# Antibody variants against an actinomycete GntR-type protein

The target was an HTH gntR-type domain-containing protein from Actinomycetes, possibly a single domain of it, and the binder was an antibody Fv. Every structure and binding verdict here came from computation, not experiment.

Target sequence: MEFNPTRPKWAQIAEDIRRRIESGEYPPNHLISEVKMEQEYNVARNTVRKVTAALRKDGLIVTTPGMGSFVAARET

Starting design: VH: QVQLVQSGAEVKKPGASVKVSCKASGYTSTFRQIHWVRQAPGQGLEWMGYIYRSSGYTKYNEKFKGKATMTSDTSASTAYMELSSLRSDDTAVYYCARAGVVAGAMKYWGQGTTVTVSS VL: DIVMTQSPSTLSASVGDRVTITCKASQSVKNGLAWYQQKPGKAPKLLISDSDKLASGVPSRFSGSGSGTEFTLTISSLQPDDFATYFCQQYRYSPYTFGQGTKLEIK

Predicted structure:
């Protein structure tokens, strides 16, 4: 994606991932891979860590140690 | 069970502002995304926007930018919507509602807050 | 903005009737559509999500179908409690938008 230089890259990436989750492109239990984000968005690991931290704070993803981060399950 | 309890009805004069509250309670106290929806008398429903209560991240319907300001207080499990520079056509019932963890259908609704703007 | 158009605007029916309400979107919303029931003075109540998924606690006489731009809500055997206003809502694209409503009245 093309970044707006007046805003932090991590915030713009977080918005893009939110849209994918909200639209259903990334369904519940979809793996959110840090390596794939680094490659897709061409950013460093610390930027990706900021993205996943923001998504986790809002409950959009859940991180299981040793397994990775996944789109949160729907509430029933 | 999840419950959304809104503040009481308000009567305001044109030019005033009003702040509506929406308190989440129940077992899932981690309410994160709260939507605001308005319904003018005898009219349909309009989506105003949402806030993630946890981070304060907001998304507004462009129609309501500058009119509505959504905020939250995580220590009180409460979301707020402030309407500024009230006009008579802001008279409506204002609902808060919760979609699931991801955006979707709105499963839980507050009881609504009637805001009446009259001179 | 995606315009959601419901038909009919008003529907008169008797207890026991099968009724259908339609909702058309101005662009494809895939399956990102919900149906709500609203009674006077009350908040809307979710009936159907993802075009055809019945919400918990909703009677099985309610069903939804469709995808893309055309959707239907069906009540297979109308009960007295079903006289209300019904709204469709798309949530595929921001801003989320509602249909104008269908008032279901007793005949």
């Amino acid at each position: 994606m093309e970044f707006n230089p007046t805003r932090p890259k991590w915030a713009q990436i977080a918005e893009d991932i939110r849209r994918r989750i909200e639209s259903g492109e990334y369904p519940p239990n979809h793996l959110i891979s840090e390596v794939k984000m680094e490659q897709e968005y061409n950013v460093a690991r610390n930027t990706v860590r900021k993205v996943t931290a923001a998504l986790r704070k809002d409950g959009l993803i859940v991180t299981t140690p040793g397994m990775g981060s996944f789109v949160a399950a729907r509430e029933t | 069970q999840v419950q959304l309890v809104q503040s009481g009805a308000e009567v305001k004069k044109p030019g005033a502002s009003v702040k509506v509250s929406c308190k989440a309670s129940g077992y899932t106290s981690t309410f994160r995304q709260i939507h605001w929806v308005r319904q003018a008398p005898g009219q349909g429903l309009e989506w105003m926007g949402y806030i993630y209560r946890s981070s304060g991240y907001t998304k507004y319907n462009e129609k309501f930018k500058g009119k509505a300001t959504m905020t939250s207080d995580t220590s009180a499990s409460t979301a707020y919507m402030e309407l500024s520079s009230l006009r008579s056509d802001d008279t409506a019932v204002y609902y808060c509602a919760r979609a699931g963890v991801v955006a979707g259908a709105m499963k839980y609704w507050g009881q609504g807050t009637t805001v009446t703007v009259s001179s | 903005d995606i315009v959601m158009t419901q038909s009919p605007s008003t529907l008169s029916a008797s207890v026991g009737d099968r009724v259908t309400i339609t909702c058309k979107a101005s662009q494809s919303v895939k399956n990102g559509l919900a149906w709500y029931q609203q009674k006077p003075g009350k908040a809307p109540k979710l009936l159907i999500s993802d075009s055809d998924k019945l919400a918990s606690g909703v009677p099985s006489r309610f069903s939804g179908s469709g995808s893309g731009t055309e959707f239907t809500l069906t009540i297979s055997s109308l009960q007295p409690d079903d006289f209300a206003t019904y709204f469709c809502q798309q949530y595929r694209y921001s801003p989320y938008t509602f249909g104008q409503g269908t008032k279901l009245e007793i005949k």

H: and L: mark the binder's heavy and light chains, and unprefixed residues belong to the target. Numbering runs sequentially along each chain.

In the starting model, CDR-H2 lay against two target helices. H:Tyr50 and H:Tyr52 hydrogen-bonded to Glu22, H:Ser54 and H:Ser55 bonded to Asp58, and H:Tyr57 rested on Glu15 and Arg18. CDR-H3 met Ile21, Glu22 and the target's C-terminal tail. L:Asp50 formed a salt bridge with Arg74, and L:Arg92 touched Ser23. Each mutant was compared with its parent, the best design up to that point.

## 1. H:Ser55 to Phe

H:Ser55 hydrogen-bonded to Asp58 through both its backbone and its side chain. For this change, the predicted binding verdict was strongly unfavorable. No reliable pose emerged, probably because phenylalanine removed the hydroxyl and crowded a polar site.

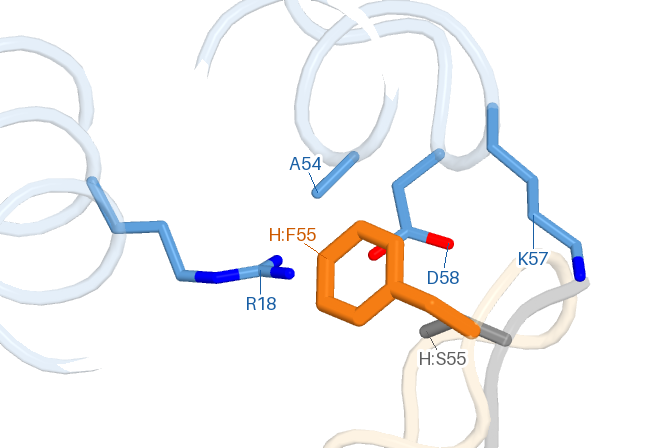
H:Ser55 to Phe overlaid on the parent's pose, with the old side chain gray, the new one orange, and target residues including Lys57 and Asp58 blue. Here and below, any dashes link polar atoms that lie close in one sampled model; the text counts only contacts that most of the models share.

## 2. L:Tyr96 to Trp

L:Tyr96, in CDR-L3, only grazed Glu22. I'd call this change a predicted winner for binding the target, and the mutant became the parent.

The tryptophan made no consistent target contact. Elsewhere, H:Val101 gained contact with Gly59 and L:Tyr93 with Ser23, while H:Tyr52 left Arg18 and H:Lys107 lost its hydrogen bond to Thr76. The larger ring may have repositioned neighboring loops, but the contacts gave no clear explanation.

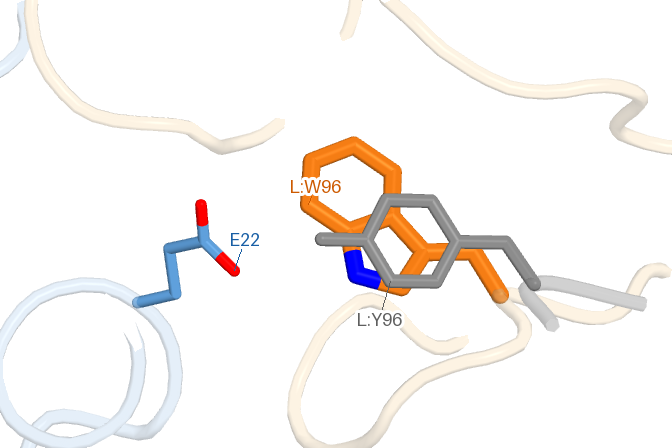
L:Tyr96 to Trp beside target Glu22.

## 3. H:Tyr57 to Lys

H:Tyr57 lay against Glu15 and Arg18. The computed annotation for lysine was sharply affinity-reducing. The complex could not be modelled with confidence. A flexible cation probably replaced the flat ring poorly and may have been repelled by Arg18.

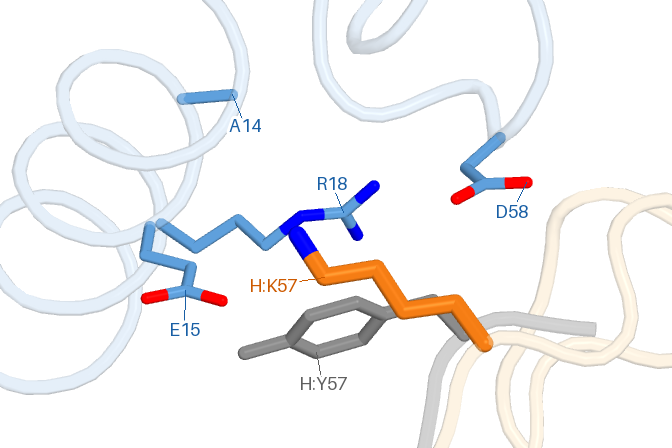
H:Tyr57 to Lys on the parent's pose, near target Glu15 and Arg18.

## 4. L:Arg92 to Leu

The binder was changed at L:Arg92, a CDR-L3 residue that touched Ser23 and hydrogen-bonded to its backbone. What followed for predicted binding was severe impairment. The mutant had no dependable pose. Leucine's side chain cannot form hydrogen bonds, so this helix end may favor a long, polar partner.

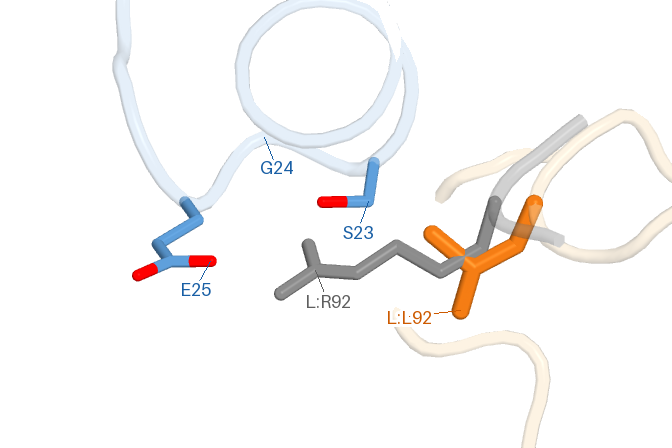
L:Arg92 to Leu with target Ser23, Gly24 and Glu25.

## 5. H:Tyr57 to Trp and H:Val101 to Ser

H:Tyr57 covered Glu15 and Arg18, while H:Val101 in CDR-H3 touched Gly59. What the pair produced was weaker predicted binding, so the parent stayed.

The tryptophan kept Arg18 but lost Glu15, and the serine hydrogen-bonded to Arg74. CDR-H3 gained other contacts, but H:Ser54 lost its bond to Asp58. Disturbing CDR-H2 may have outweighed those gains, although neither change was tested alone.

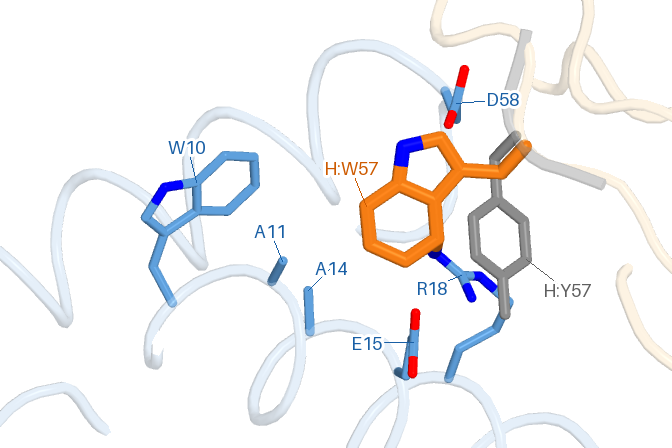
H:Tyr57 to Trp with target Trp10, Glu15, Arg18 and Asp58.

## 6. H:Tyr52 to Asp

H:Tyr52 sat against Asp58 and Leu60. Introduced into the parent, aspartate was predicted to loosen binding greatly. No trustworthy pose remained. The change likely uncovered Leu60 and put a negative charge next to Asp58.

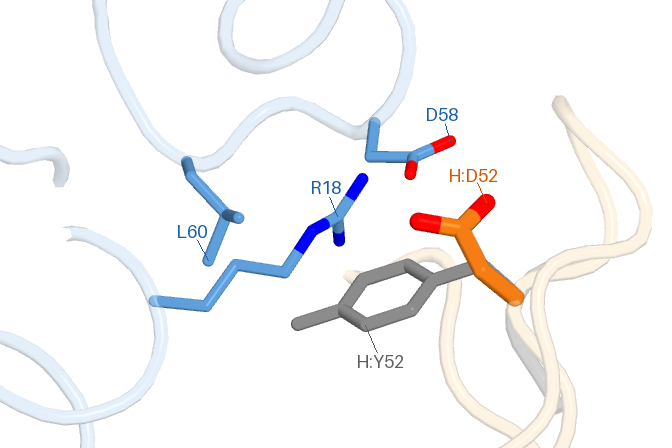
H:Tyr52 to Asp on the parent's pose, near target Arg18, Asp58 and Leu60.

## 7. H:Tyr57 to Glu and H:Arg98 to Asn

H:Tyr57 rested on Glu15 and Arg18, while H:Arg98 in CDR-H3 only brushed Glu75 and Thr76 in this parent. For the pair, the computed binding verdict was heavily unfavorable. The binder's placement became uncertain. Both changes made it more negative near target acids, so either could have contributed.

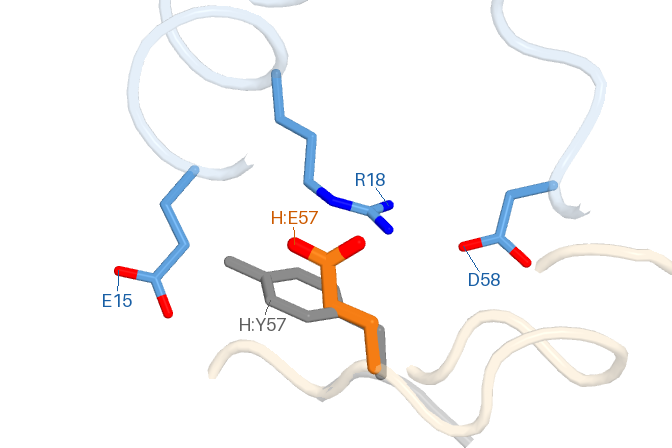
H:Tyr57 to Glu on the parent's pose, near target Glu15, Arg18 and Asp58.

## 8. H:Val102 to Ile

H:Val102, in CDR-H3, contacted Ile21 and Arg74. I'd call isoleucine a winner for modelled binding, and it was carried forward with L:Trp96.

It kept Ile21 but not Arg74. Elsewhere, H:Ser55 met Lys57, L:Trp96 met Glu22, and L:Lys30 hydrogen-bonded to the Ser23 backbone. A slightly larger nonpolar side chain may have fitted the patch around Ile21 better.

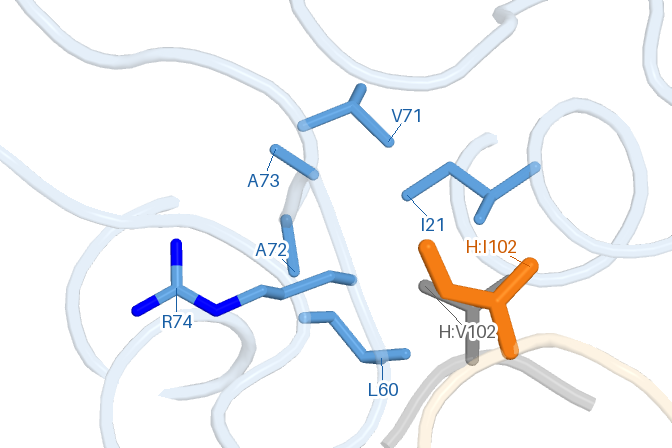
H:Val102 to Ile among target Ile21, Leu60, Ala72 and Arg74.

## 9. H:Arg32 to Tyr

In this parent, H:Arg32 of CDR-H1 formed a salt bridge with Glu75 and hydrogen-bonded to the Thr76 backbone. The predicted annotation for tyrosine was strongly affinity-reducing. No convincing pose was found, plausibly because a neutral ring could not replace arginine's attraction to the acidic chain end.

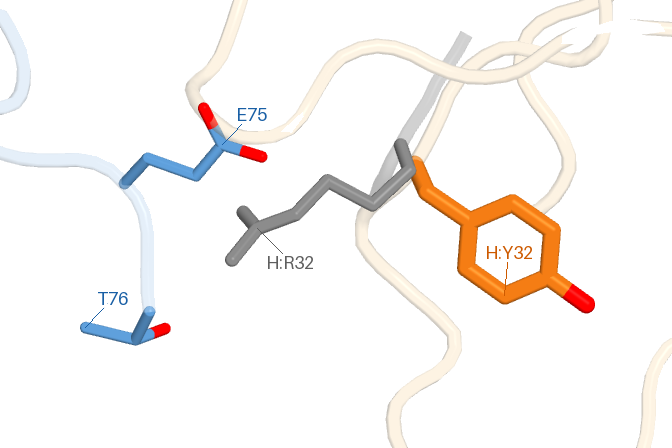
H:Arg32 to Tyr on the parent's pose, near target Glu75 and Thr76.

## 10. H:Tyr57 to Glu

The binder was changed only at H:Tyr57, which still lay on Glu15 and Arg18. What followed for computed binding was major impairment. The pose was unresolved, so glutamate did harm even without the second change in mutant 7. With lysine also faring badly, loss of the ring seemed a likelier cause than the sign of the charge.

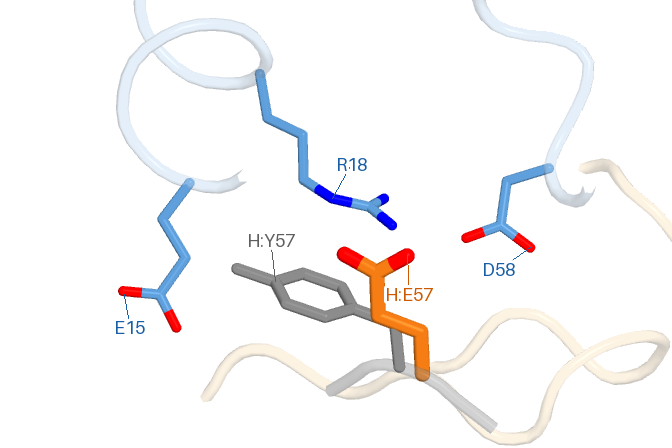
H:Tyr57 to Glu overlaid on the parent's pose, with target Glu15, Arg18 and Asp58.

## 11. H:Ile102 to Thr

H:Ile102 leaned on Ile21. What threonine produced was weaker modelled binding. It still touched Ile21, and L:Arg92 regained its bond to the Ser23 backbone, but L:Lys30 lost its bond there, L:Tyr93 left Ser23, and H:Ser55 left Lys57. A smaller, polar side chain probably suited this hydrophobic patch less well.

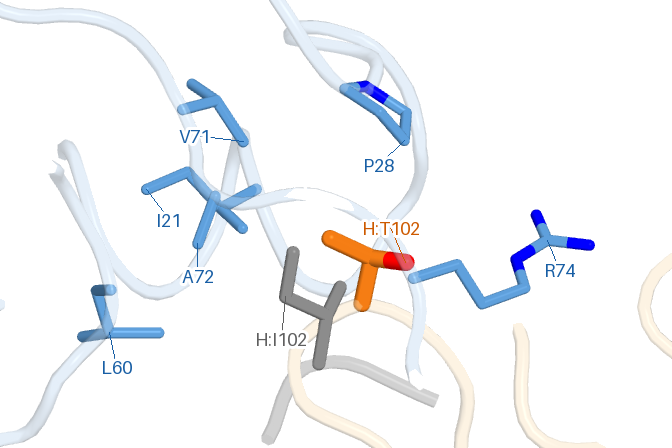
H:Ile102 to Thr among target Ile21, Leu60, Val71 and Ala72.

## 12. H:Tyr50 to Arg and H:Ser55 to Glu

H:Tyr50 hydrogen-bonded to Glu22, while H:Ser55 bonded to Asp58 and touched Lys57. Built into the parent, the pair was predicted to loosen binding drastically. The model gave no reliable arrangement. Glutamate may have crowded and repelled Asp58, but its effect could not be separated from the loss of the tyrosine.

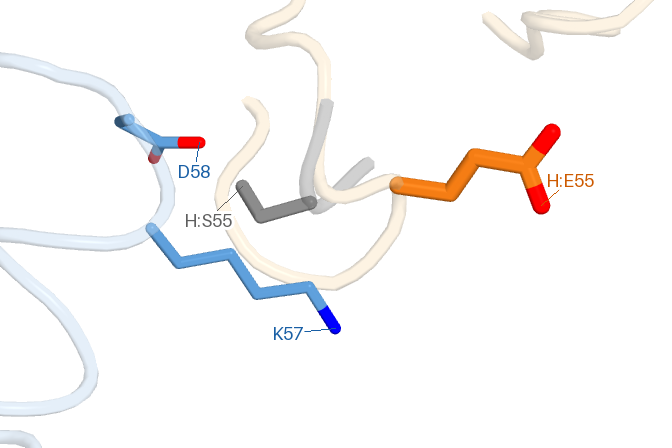
H:Ser55 to Glu on the parent's pose, near target Lys57 and Asp58.

## 13. H:Arg32 to His and H:Tyr57 to Glu

H:Arg32 held Glu75 and Thr76, and H:Tyr57 covered Glu15 and Arg18. The predicted binding verdict on these changes was very unfavorable. The binder could not be placed confidently. H:Glu57 had caused this alone in mutant 10, so the histidine's effect remained unknown.

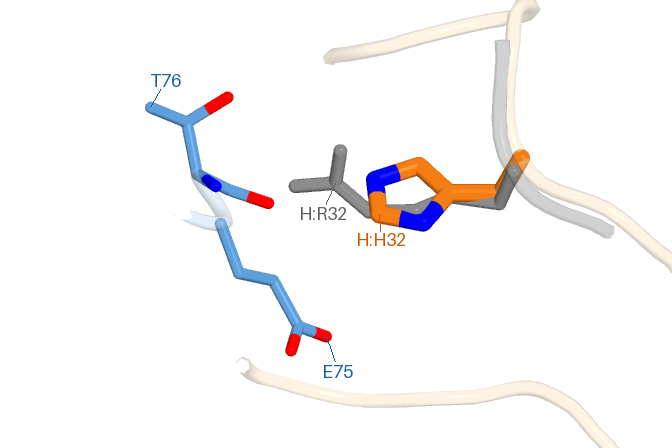
H:Arg32 to His on the parent's pose, near target Glu75 and Thr76.

## 14. H:Tyr57 to Trp and L:Arg92 to Ser

H:Tyr57 contacted Glu15 and Arg18, and L:Arg92 rested on Ser23. I'd call this pair a loser for predicted binding, by a wide margin. No credible pose emerged. H:Trp57 had allowed one in mutant 5, whereas replacing L:Arg92 in mutant 4 had not, which suggested that losing the arginine contributed.

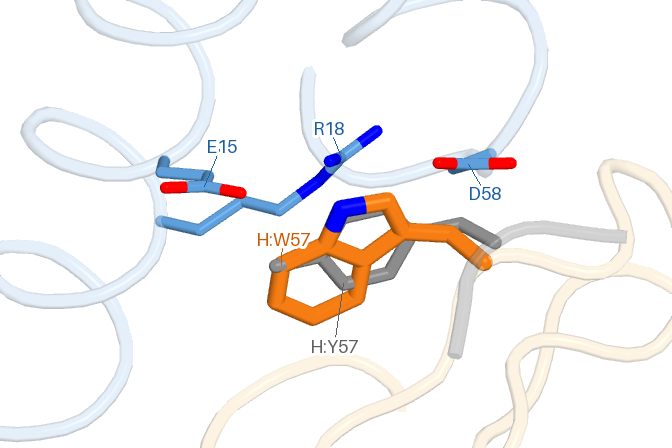
H:Tyr57 to Trp beside target Glu15, Arg18 and Asp58.

## 15. H:Phe31 to Arg and H:Gly100 to Lys

H:Phe31 in CDR-H1 scarcely reached Asp58, and H:Gly100 in CDR-H3 only skimmed Glu75. The computed annotation for the pair was affinity-enhancing, and both changes were kept.

The arginine hydrogen-bonded to the Lys57 backbone and lay against Asp58 and Gly59, while the lysine's contact with Glu75 stayed marginal. H:Gln33 gained a bond to Glu22, H:Val101 met Glu75, and H:Ile102 shifted from Ile21 to Leu60. Added positive charge near target acids may have helped, but neither change could be credited alone.

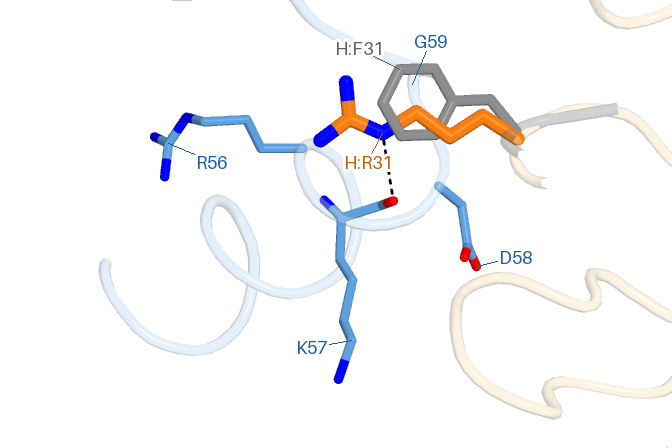
H:Phe31 to Arg with target Arg56, Lys57, Asp58 and Gly59.

## The best design

Mutant 15 ranked highest, far above the start in predicted binding, and its interface was modelled with moderate confidence. It carried L:Tyr96 to Trp, H:Val102 to Ile, H:Phe31 to Arg and H:Gly100 to Lys.

Final design: VH: QVQLVQSGAEVKKPGASVKVSCKASGYTSTRRQIHWVRQAPGQGLEWMGYIYRSSGYTKYNEKFKGKATMTSDTSASTAYMELSSLRSDDTAVYYCARAKVIAGAMKYWGQGTTVTVSS VL: DIVMTQSPSTLSASVGDRVTITCKASQSVKNGLAWYQQKPGKAPKLLISDSDKLASGVPSRFSGSGSGTEFTLTISSLQPDDFATYFCQQYRYSPWTFGQGTKLEIK

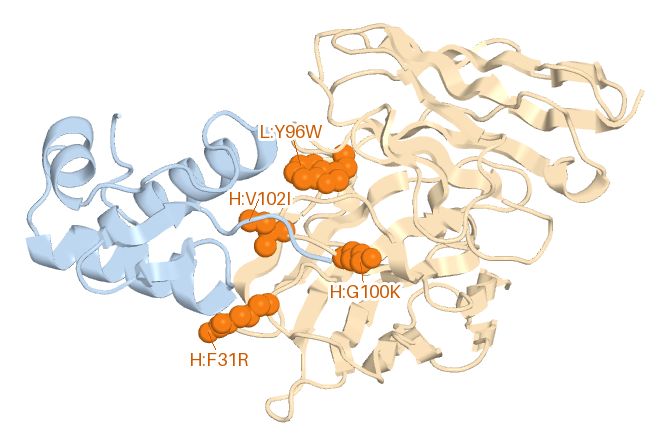
The final complex, with the target pale blue, the binder pale orange, and side chains that differ from the start as orange spheres.

## What the predictions favored

CDR-H2 carried much of the modelled interface. The predictions favored H:Tyr52 against Asp58, H:Tyr57 across Glu15 and Arg18, and the small, hydrogen-bonding H:Ser55 beside Asp58. The best design also kept H:Tyr50 on Glu22 and H:Ser54 on Asp58.

Elsewhere, they favored nonpolar H:Ile102 near Ile21 and Leu60, the larger ring of L:Trp96, and L:Arg92 at Ser23. Basic residues near Asp58 and the tail fared well: H:Arg31 and H:Lys100 as a pair, and H:Arg32 over tyrosine, although its tail contacts were absent from the final model.

The predictions argued against charged replacements for H:Tyr52 or H:Tyr57, bulk at H:Ser55, a small polar residue at H:Ile102, and loss of L:Arg92. Overall, they favored leaving the CDR-H2 contacts intact and adjusting the loops around them.